Mutating a minibinder against ribonuclease VapC

The target is ribonuclease VapC from Actinomycetes.

Target sequence: MTDSTYLPDVNVLFAAHVTGHPHHDVALSWLRLTSRYATCGTTEHGMIRLLSNPAANPDVTTAQAMTALTALRSRRQHTFWRDDTSLAEPLVDTTRMVGHKQVTDFHLLNLAAHYNGVLVTLDGKLERALSPADRKHILTLQP

Starting binder sequence: MFLLFLLILQVLDGGEDAQIDPEKYEEVKKEMSAESVKEFGEKFLKTNKDLSDAEKKAVRKFIKKLMKDIKKQ

The predicted pose of the binder on its target:
Amino acid sequence: MTDSTYLPDVNVLFAAHVTGHPHHDVALSWLRLTSRYATCGTTEHGMIRLLSNPAANPDVTTAQAMTALTALRSRRQHTFWRDDTSLAEPLVDTTRMVGHKQVTDFHLLNLAAHYNGVLVTLDGKLERALSPADRKHILTLQP
Amino acid sequence: MFLLFLLILQVLDGGEDAQIDPEKYEEVKKEMSAESVKEFGEKFLKTNKDLSDAEKKAVRKFIKKLMKDIKKQ
């Protein structure tokens, strides 16, 4: 029995749902086998946007992306986390943000810290950028 | 073929007793050929290496049944 709830980032959710993605197998395997995972408003919105973006994923409509989200939310392992934190009141060391492209990553990390959970990502650079104290709130999936 | 992927996820979640969404099943039957279904299923099984033998068997059984249903149309 695991002690933590895991928050997959948008890229993990995308990879799990796109069979041609280079990390599809590790992301889907993780998602299928995790005992408890969360989504939040940010990751749900990002999942729909990215799955239905024709540049990233041709032939998937917004309706189909929403069907995938509904299925994801229906599993017994799922819980919903409200996006009720702010980086203006951080629980993690935000001085480690490298640039504007990491703002969502740090929001999700902060949210995971708030819920005593673990952000799950495919991006090892994020984990390496964090303070040692904050690394307990992140898990980087390995291909 | 994204709908087929979602149906395969239903199969993986439910095992032998999977509850397949009948509206989505019929939609896949109308949109895909038996050959496209076969090719997608083979690629899915090749790509997803961590599936158990039981899970692989369930996916193969589902693909075979769907191909048969498409050919009856």

Every structure and binding effect described here is a computed prediction, and none has been measured.

1. Problem: With the starting binder as the reference, characterise the predicted binding outcome of mutating its Glu39 to Lys and Thr47 to Asp. Solution: Predicted binding is impaired, so the reference stands. Both sites lie in the binder's helix 3, and position 39 makes no lasting target contact with either charge. Thr47 grazes target Thr19, His24 and Asp25, whereas Asp47 grazes only Thr19 and Asp25. Binder Asp50 also stops packing against target Ser29. This variant cannot separate the two mutations.

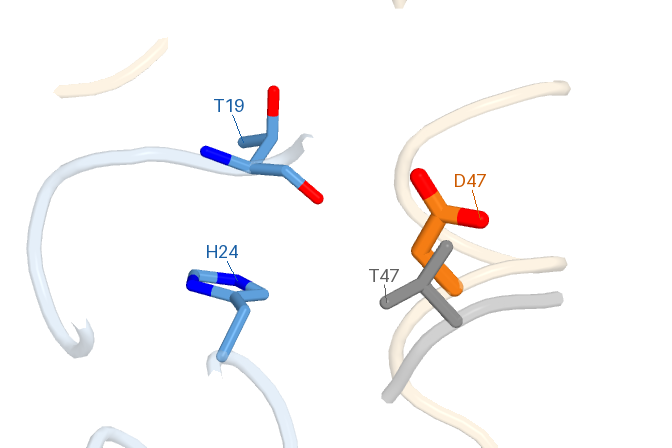
Thr47 to Asp near target Thr19 and His24, with the old side chain gray, the new one orange and target residues blue. These views use one predicted model apiece and draw its polar contacts as dashes; the text follows the consensus of the predictions, so the two can differ.

2. Problem: Make a call on Phe44 to Tyr with Glu55 to Ser: keep, cut or indifferent? Solution: Cut; predicted binding worsens greatly. In the reference, Phe44 in helix 3 rests on target Leu28, and Glu55 in helix 4 forms a salt bridge with target Arg32. The variant has no reliably modelled complex. Tyrosine adds a hydroxyl at a greasy contact and serine removes the charge, so either could be responsible.

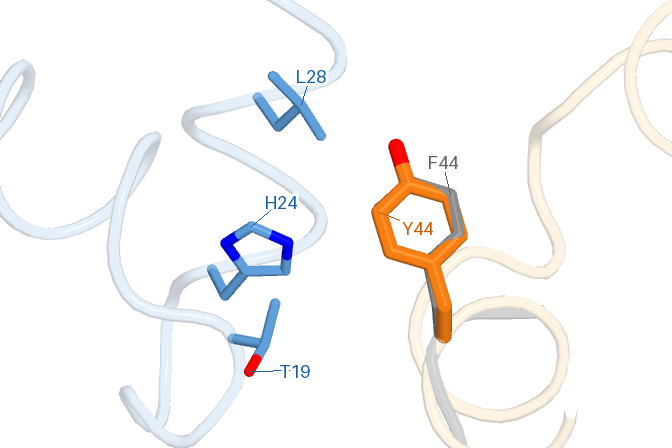
Phe44 to Tyr, overlaid on the reference pose, with target Thr19, His24 and Leu28.

3. Problem: Does Phe2 to Tyr with Asn48 to His reduce the binder's predicted affinity? Solution: Yes, it reduces it sharply, and the variant is dropped. Phe2 in helix 1 lies against target His17, Val60, Gln64 and Ala68, while the binder's loop residue Asn48 hydrogen-bonds to target His24. The variant cannot be placed with confidence. An added hydroxyl may fit poorly at position 2, or a ring may spoil the hydrogen bond at 48.

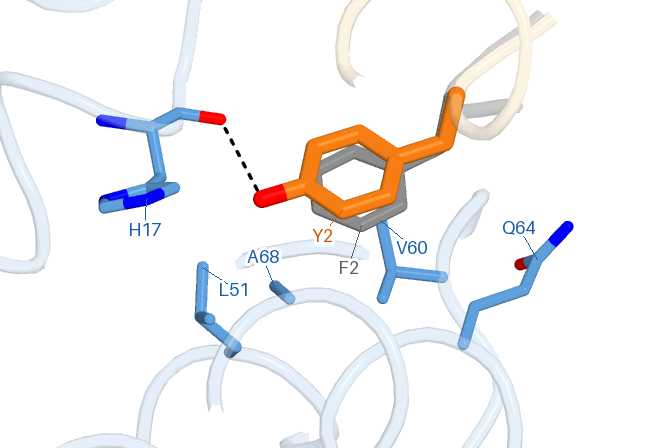
Phe2 to Tyr with target His17, Leu51, Val60, Gln64 and Ala68.

4. Problem: Determine whether predicted binding rises after Thr47 to Asp alone. Solution: No, it falls, and the reference stays. As in variant 1, position 47 loses its light touch on target His24, and binder Asp50 no longer packs on target Ser29. This mutation therefore suffices for a decline in the starting design. A carboxylate near target Asp25 may be unfavorable in this setting, though the contact is marginal.

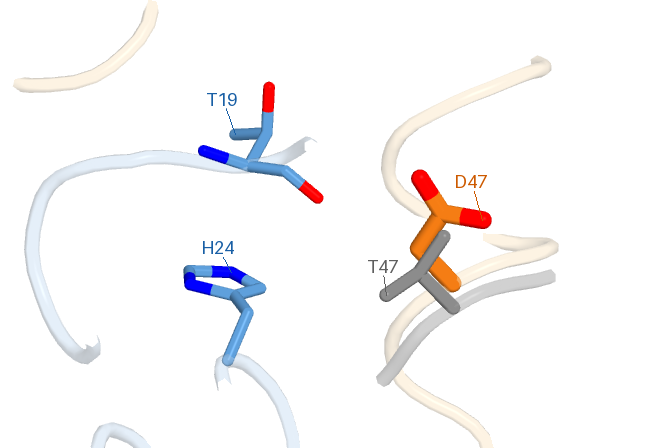
Thr47 to Asp beside target Thr19 and His24.

5. Problem: If we introduce Leu9 to Phe, should we expect the binder to improve? Solution: Yes, improvement is expected, and this variant becomes the reference. From helix 1, Leu9 packs only on target Leu28, while Phe9 also reaches Leu31, Arg32 and Arg75. The larger ring probably covers more of a surface formed by leucines and arginine side chains. Binder Phe2 gains target Leu51 and binder Phe5 gains target Leu28, although binder Leu6 loses target Thr67.

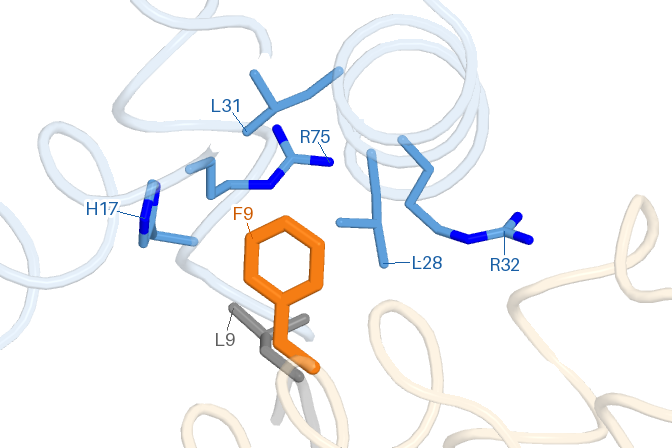
Leu9 to Phe among target His17, Leu28, Leu31, Arg32 and Arg75.

6. Problem: What is the predicted binding outcome of Lys24 to Glu with Glu55 to Arg? Solution: Predicted binding is severely impaired, and neither mutation is kept. Binder Lys24, in helix 2, leans on target Thr67, and Glu55 pairs with target Arg32. With both charges reversed, no dependable pose emerges. Repulsion between the new arginine and Arg32 is plausible, but position 24 may contribute too.

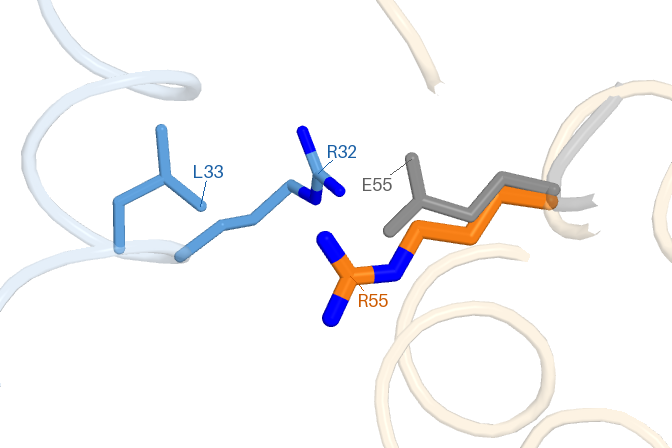
Glu55 to Arg, superimposed on the reference pose, near target Arg32 and Leu33.

7. Problem: Keep, cut or indifferent: Phe9 to Leu, Thr47 to Asp and Ala58 to Leu together? Solution: Cut; modelled binding is far worse. Leu9 retains target Leu28 but gives up Leu31, Arg32 and Arg75. Asp47 again slips off target His24, and position 58 in helix 4 has no steady target contact before or after. Binder Leu6 recovers target Thr67, while binder Phe2 loses target Leu51. The decline agrees with variants 4 and 5, but each mutation's share is unknown.

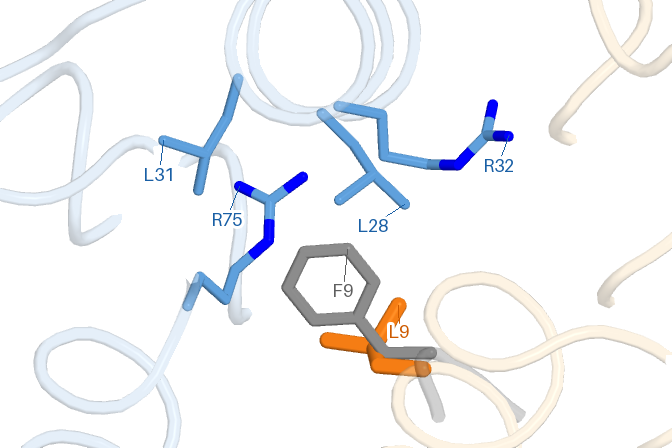
Phe9 to Leu with target Leu28, Leu31, Arg32 and Arg75.

8. Problem: Does Phe5 to Gln lower the predicted affinity for the target? Solution: Yes, it lowers it greatly, so Phe5 stays. This helix 1 ring nestles against target His17, Thr19, His24 and Leu28, and with glutamine the binder finds no convincing position. A flexible polar side chain probably cannot replace a broad, flat surface against histidine rings and a leucine.

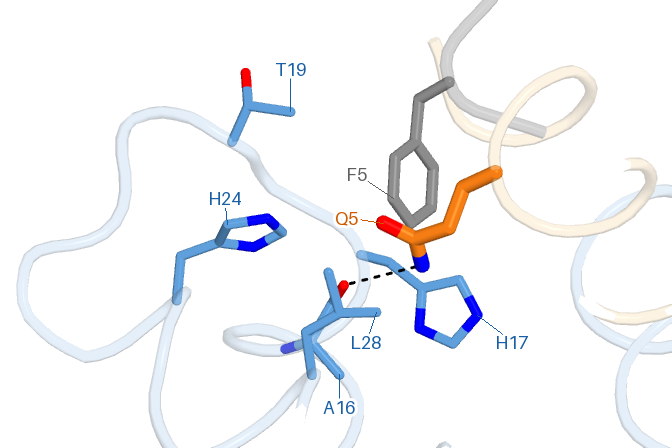
Phe5 to Gln among target Ala16, His17, Thr19, His24 and Leu28.

9. Problem: Determine whether predicted binding rises after Glu55 to Ala. Solution: No, it falls steeply, and Glu55 is retained. The salt bridge to target Arg32 dwindles to a faint touch, and binder Asp50 loses its hydrogen bond to target Ser29. This single mutation suggests that the charge pair matters, consistent with the serine and arginine substitutions in variants 2 and 6.

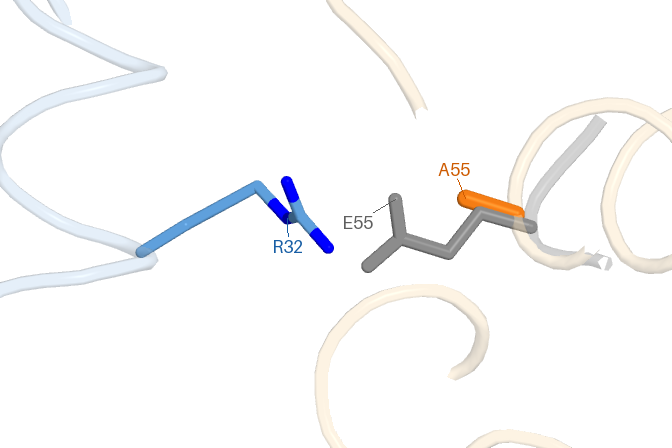
Glu55 to Ala opposite target Arg32.

10. Problem: If we introduce Lys49 to Pro and Asp50 to Ser, should we expect improvement? Solution: Yes, predicted binding improves, making this the new reference. In this binder loop, Lys49 only brushes target Asp25, whereas Pro49 packs against it. Asp50 packs on and hydrogen-bonds to target Ser29, but sits near the like charge of Asp25. Ser50 trades these contacts for hydrogen bonding to Asp25, including through the backbone. Binder Phe44 also gains target Thr19. Relieved repulsion and a stiffer loop may both help, though neither mutation is tested alone.

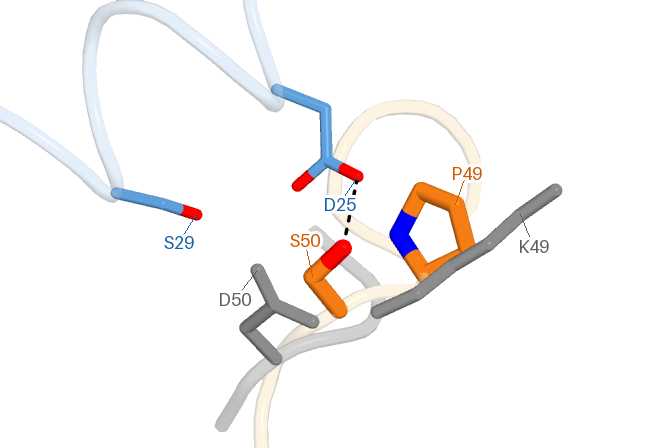
Lys49 to Pro and Asp50 to Ser beside target Asp25 and Ser29.

11. Problem: Characterise the predicted effect on binding of Lys43 to Glu with Pro49 to Ile. Solution: Predicted binding is badly impaired, leaving the reference unchanged. Lys43 in helix 3 just skims target Thr19, and Pro49 rests on target Asp25. The variant yields no trustworthy complex. Losing proline may loosen the loop, but the charge reversal at 43 cannot be ruled out.

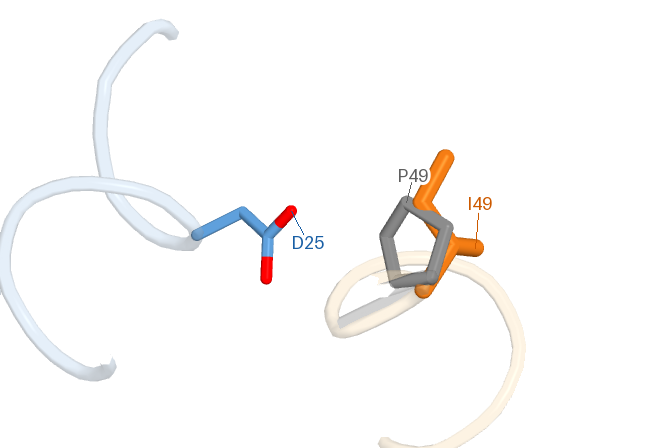
Pro49 to Ile, overlaid on the reference pose, next to target Asp25.

12. Problem: Make a call on Phe2 to Leu, Lys24 to Met and Thr47 to Asp together: keep, cut or indifferent? Solution: Keep; predicted binding improves, and all three enter the reference. Leu2 holds target His17, Val60 and Gln64 but releases Leu51 and Ala68. Met24 only grazes target Thr67, which binder Leu3 now packs against. Asp47 lightly touches target Gly20 as well as Thr19, His24 and Asp25. Binder Phe5 loses target Thr19 and His24, and binder Phe44 loses Thr19. These contacts do not explain the gain. Asp47, unfavorable earlier, may suit the altered loop or simply be outweighed by the other mutations.

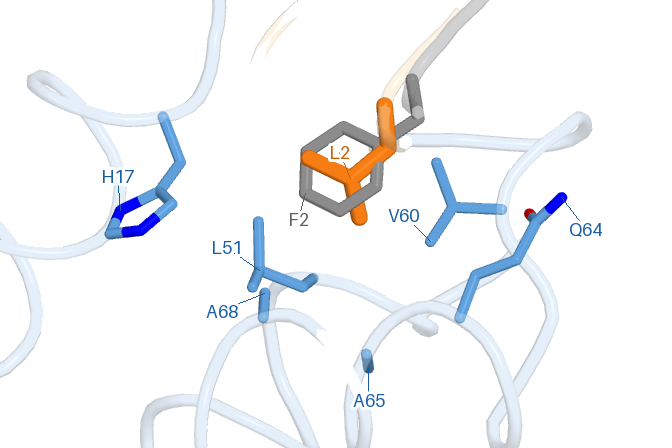
Phe2 to Leu with target His17, Leu51, Val60, Gln64, Ala65 and Ala68.

13. Problem: Does Leu6 to Phe reduce the binder's predicted affinity? Solution: Yes, by a large margin, so Leu6 stays. In the current reference, this helix 1 leucine packs on target Thr67 and Ala68. Phe6 keeps Ala68 and reaches His17 and Ala71, but it and binder Leu3 both lose Thr67. The bulkier ring may disturb how the binder's helix sits against this target helix.

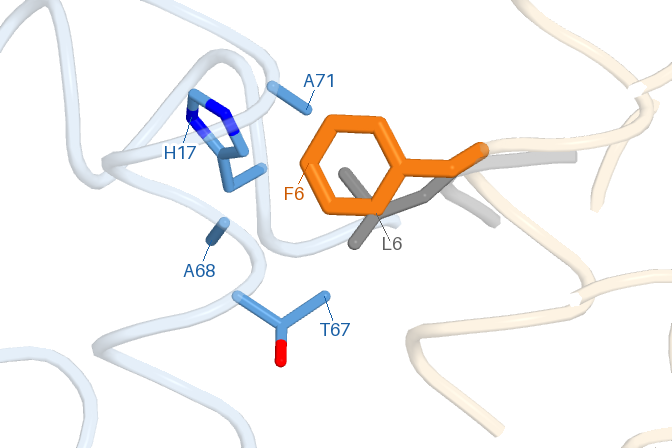
Leu6 to Phe with target His17, Thr67, Ala68 and Ala71.

14. Problem: Determine whether predicted binding rises after Pro49 to Arg, Ser50 to Tyr and Leu51 to Glu. Solution: No, it falls drastically, and the variant is discarded. In the reference loop, Pro49 and Ser50 engage target Asp25, and binder Leu51 makes glancing contact with target Arg32. The rewritten loop gives no credible pose. Larger residues may disrupt the close fit around Asp25, but no single mutation can be blamed.

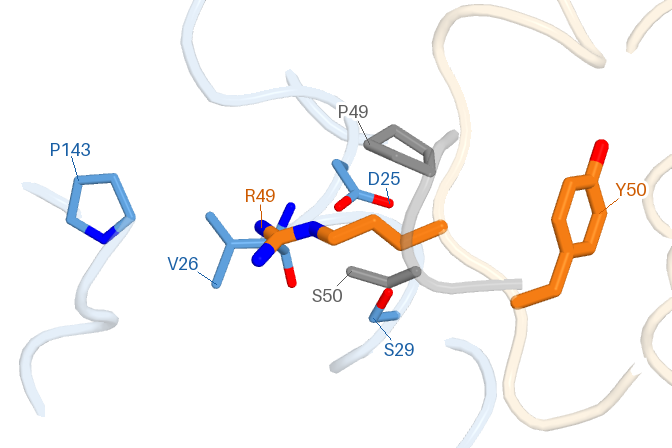
Pro49 to Arg and Ser50 to Tyr, superimposed on the reference pose, with target Asp25, Val26, Ser29 and Pro143.

15. Problem: If we introduce Leu6 to Glu, Phe44 to His and Ser50 to Tyr, should we expect improvement? Solution: No, expect a large decline; the reference holds. Leu6 normally meets target Thr67 and Ala68, Phe44 meets target Leu28, and Ser50 hydrogen-bonds to target Asp25. The variant's placement is too uncertain to reveal new contacts. Polar replacements at the packing sites and added bulk in the loop could each be costly.

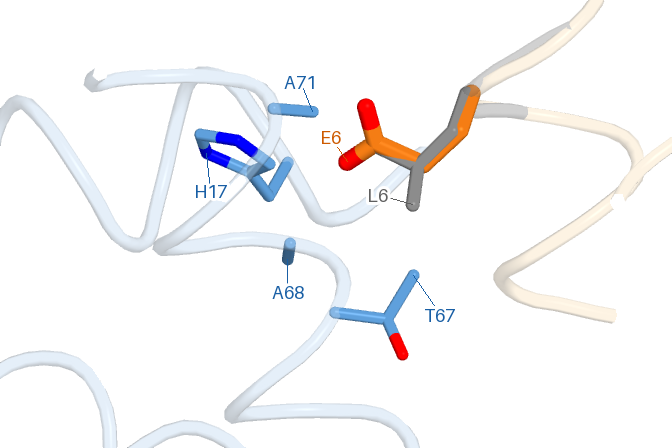
Leu6 to Glu, overlaid on the reference pose, with target His17, Thr67, Ala68 and Ala71.

16. Problem: Characterise the predicted binding outcome of Asn48 to Gln. Solution: Predicted binding is strongly impaired, so Asn48 remains. Glutamine preserves this loop position's hydrogen bond to target His24. Binder Phe5 even regains target Thr19 and His24, and binder Phe44 regains Thr19. However, binder Ser50 loses its backbone hydrogen bond to target Asp25. The extra methylene may push the loop out of position.

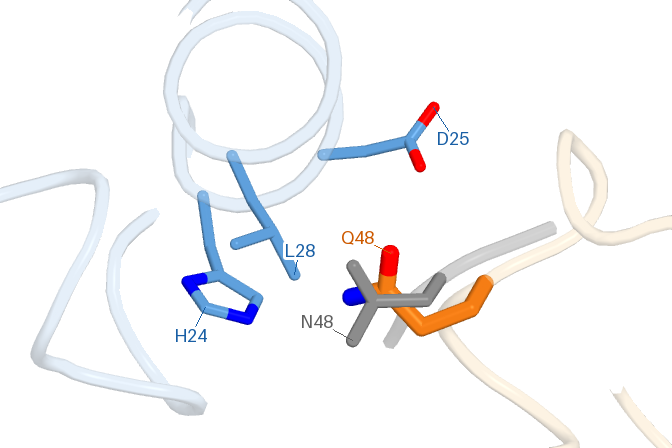
Asn48 to Gln near target His24, Asp25 and Leu28.

The best design is variant 12, which has a confidently modelled interface and is predicted to bind far better than the start. It carries Phe2 to Leu, Leu9 to Phe, Lys24 to Met, Thr47 to Asp, Lys49 to Pro and Asp50 to Ser.

Final binder sequence: MLLLFLLIFQVLDGGEDAQIDPEMYEEVKKEMSAESVKEFGEKFLKDNPSLSDAEKKAVRKFIKKLMKDIKKQ

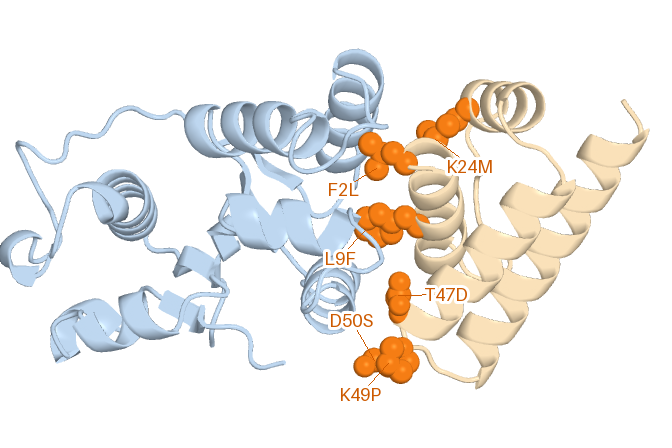
The whole final complex, with the target pale blue, the binder pale orange and side chains that differ from the start as orange spheres.

Against this target, the predictions favor a hydrophobic face on the binder's helix 1. Phe5 covers target His17 and Leu28, Phe9 spans target Leu28, Leu31, Arg32 and Arg75, and the smaller Leu6 suits target Thr67 and Ala68. Leucines at binder positions 2, 3 and 12 extend this face, and Phe40 and Phe44 add packing from helix 3, though none of these is tested alone.

The favored polar contacts are binder Glu55 with target Arg32, and a compact Asn48, Pro49, Ser50 loop against target His24 and Asp25. Binder Asp13 also pairs with target Arg75 but is never varied.

The predictions argue against glutamine in place of the ring at binder position 5, a ring at 6, shrinking 9 back to leucine, lengthening 48 and removing the acid at 55. Bulky replacements at 49 and 50 look risky, although they appear only in combinations. An acid on the binder near target Asp25 calls for caution and is best judged together with the surrounding sequence.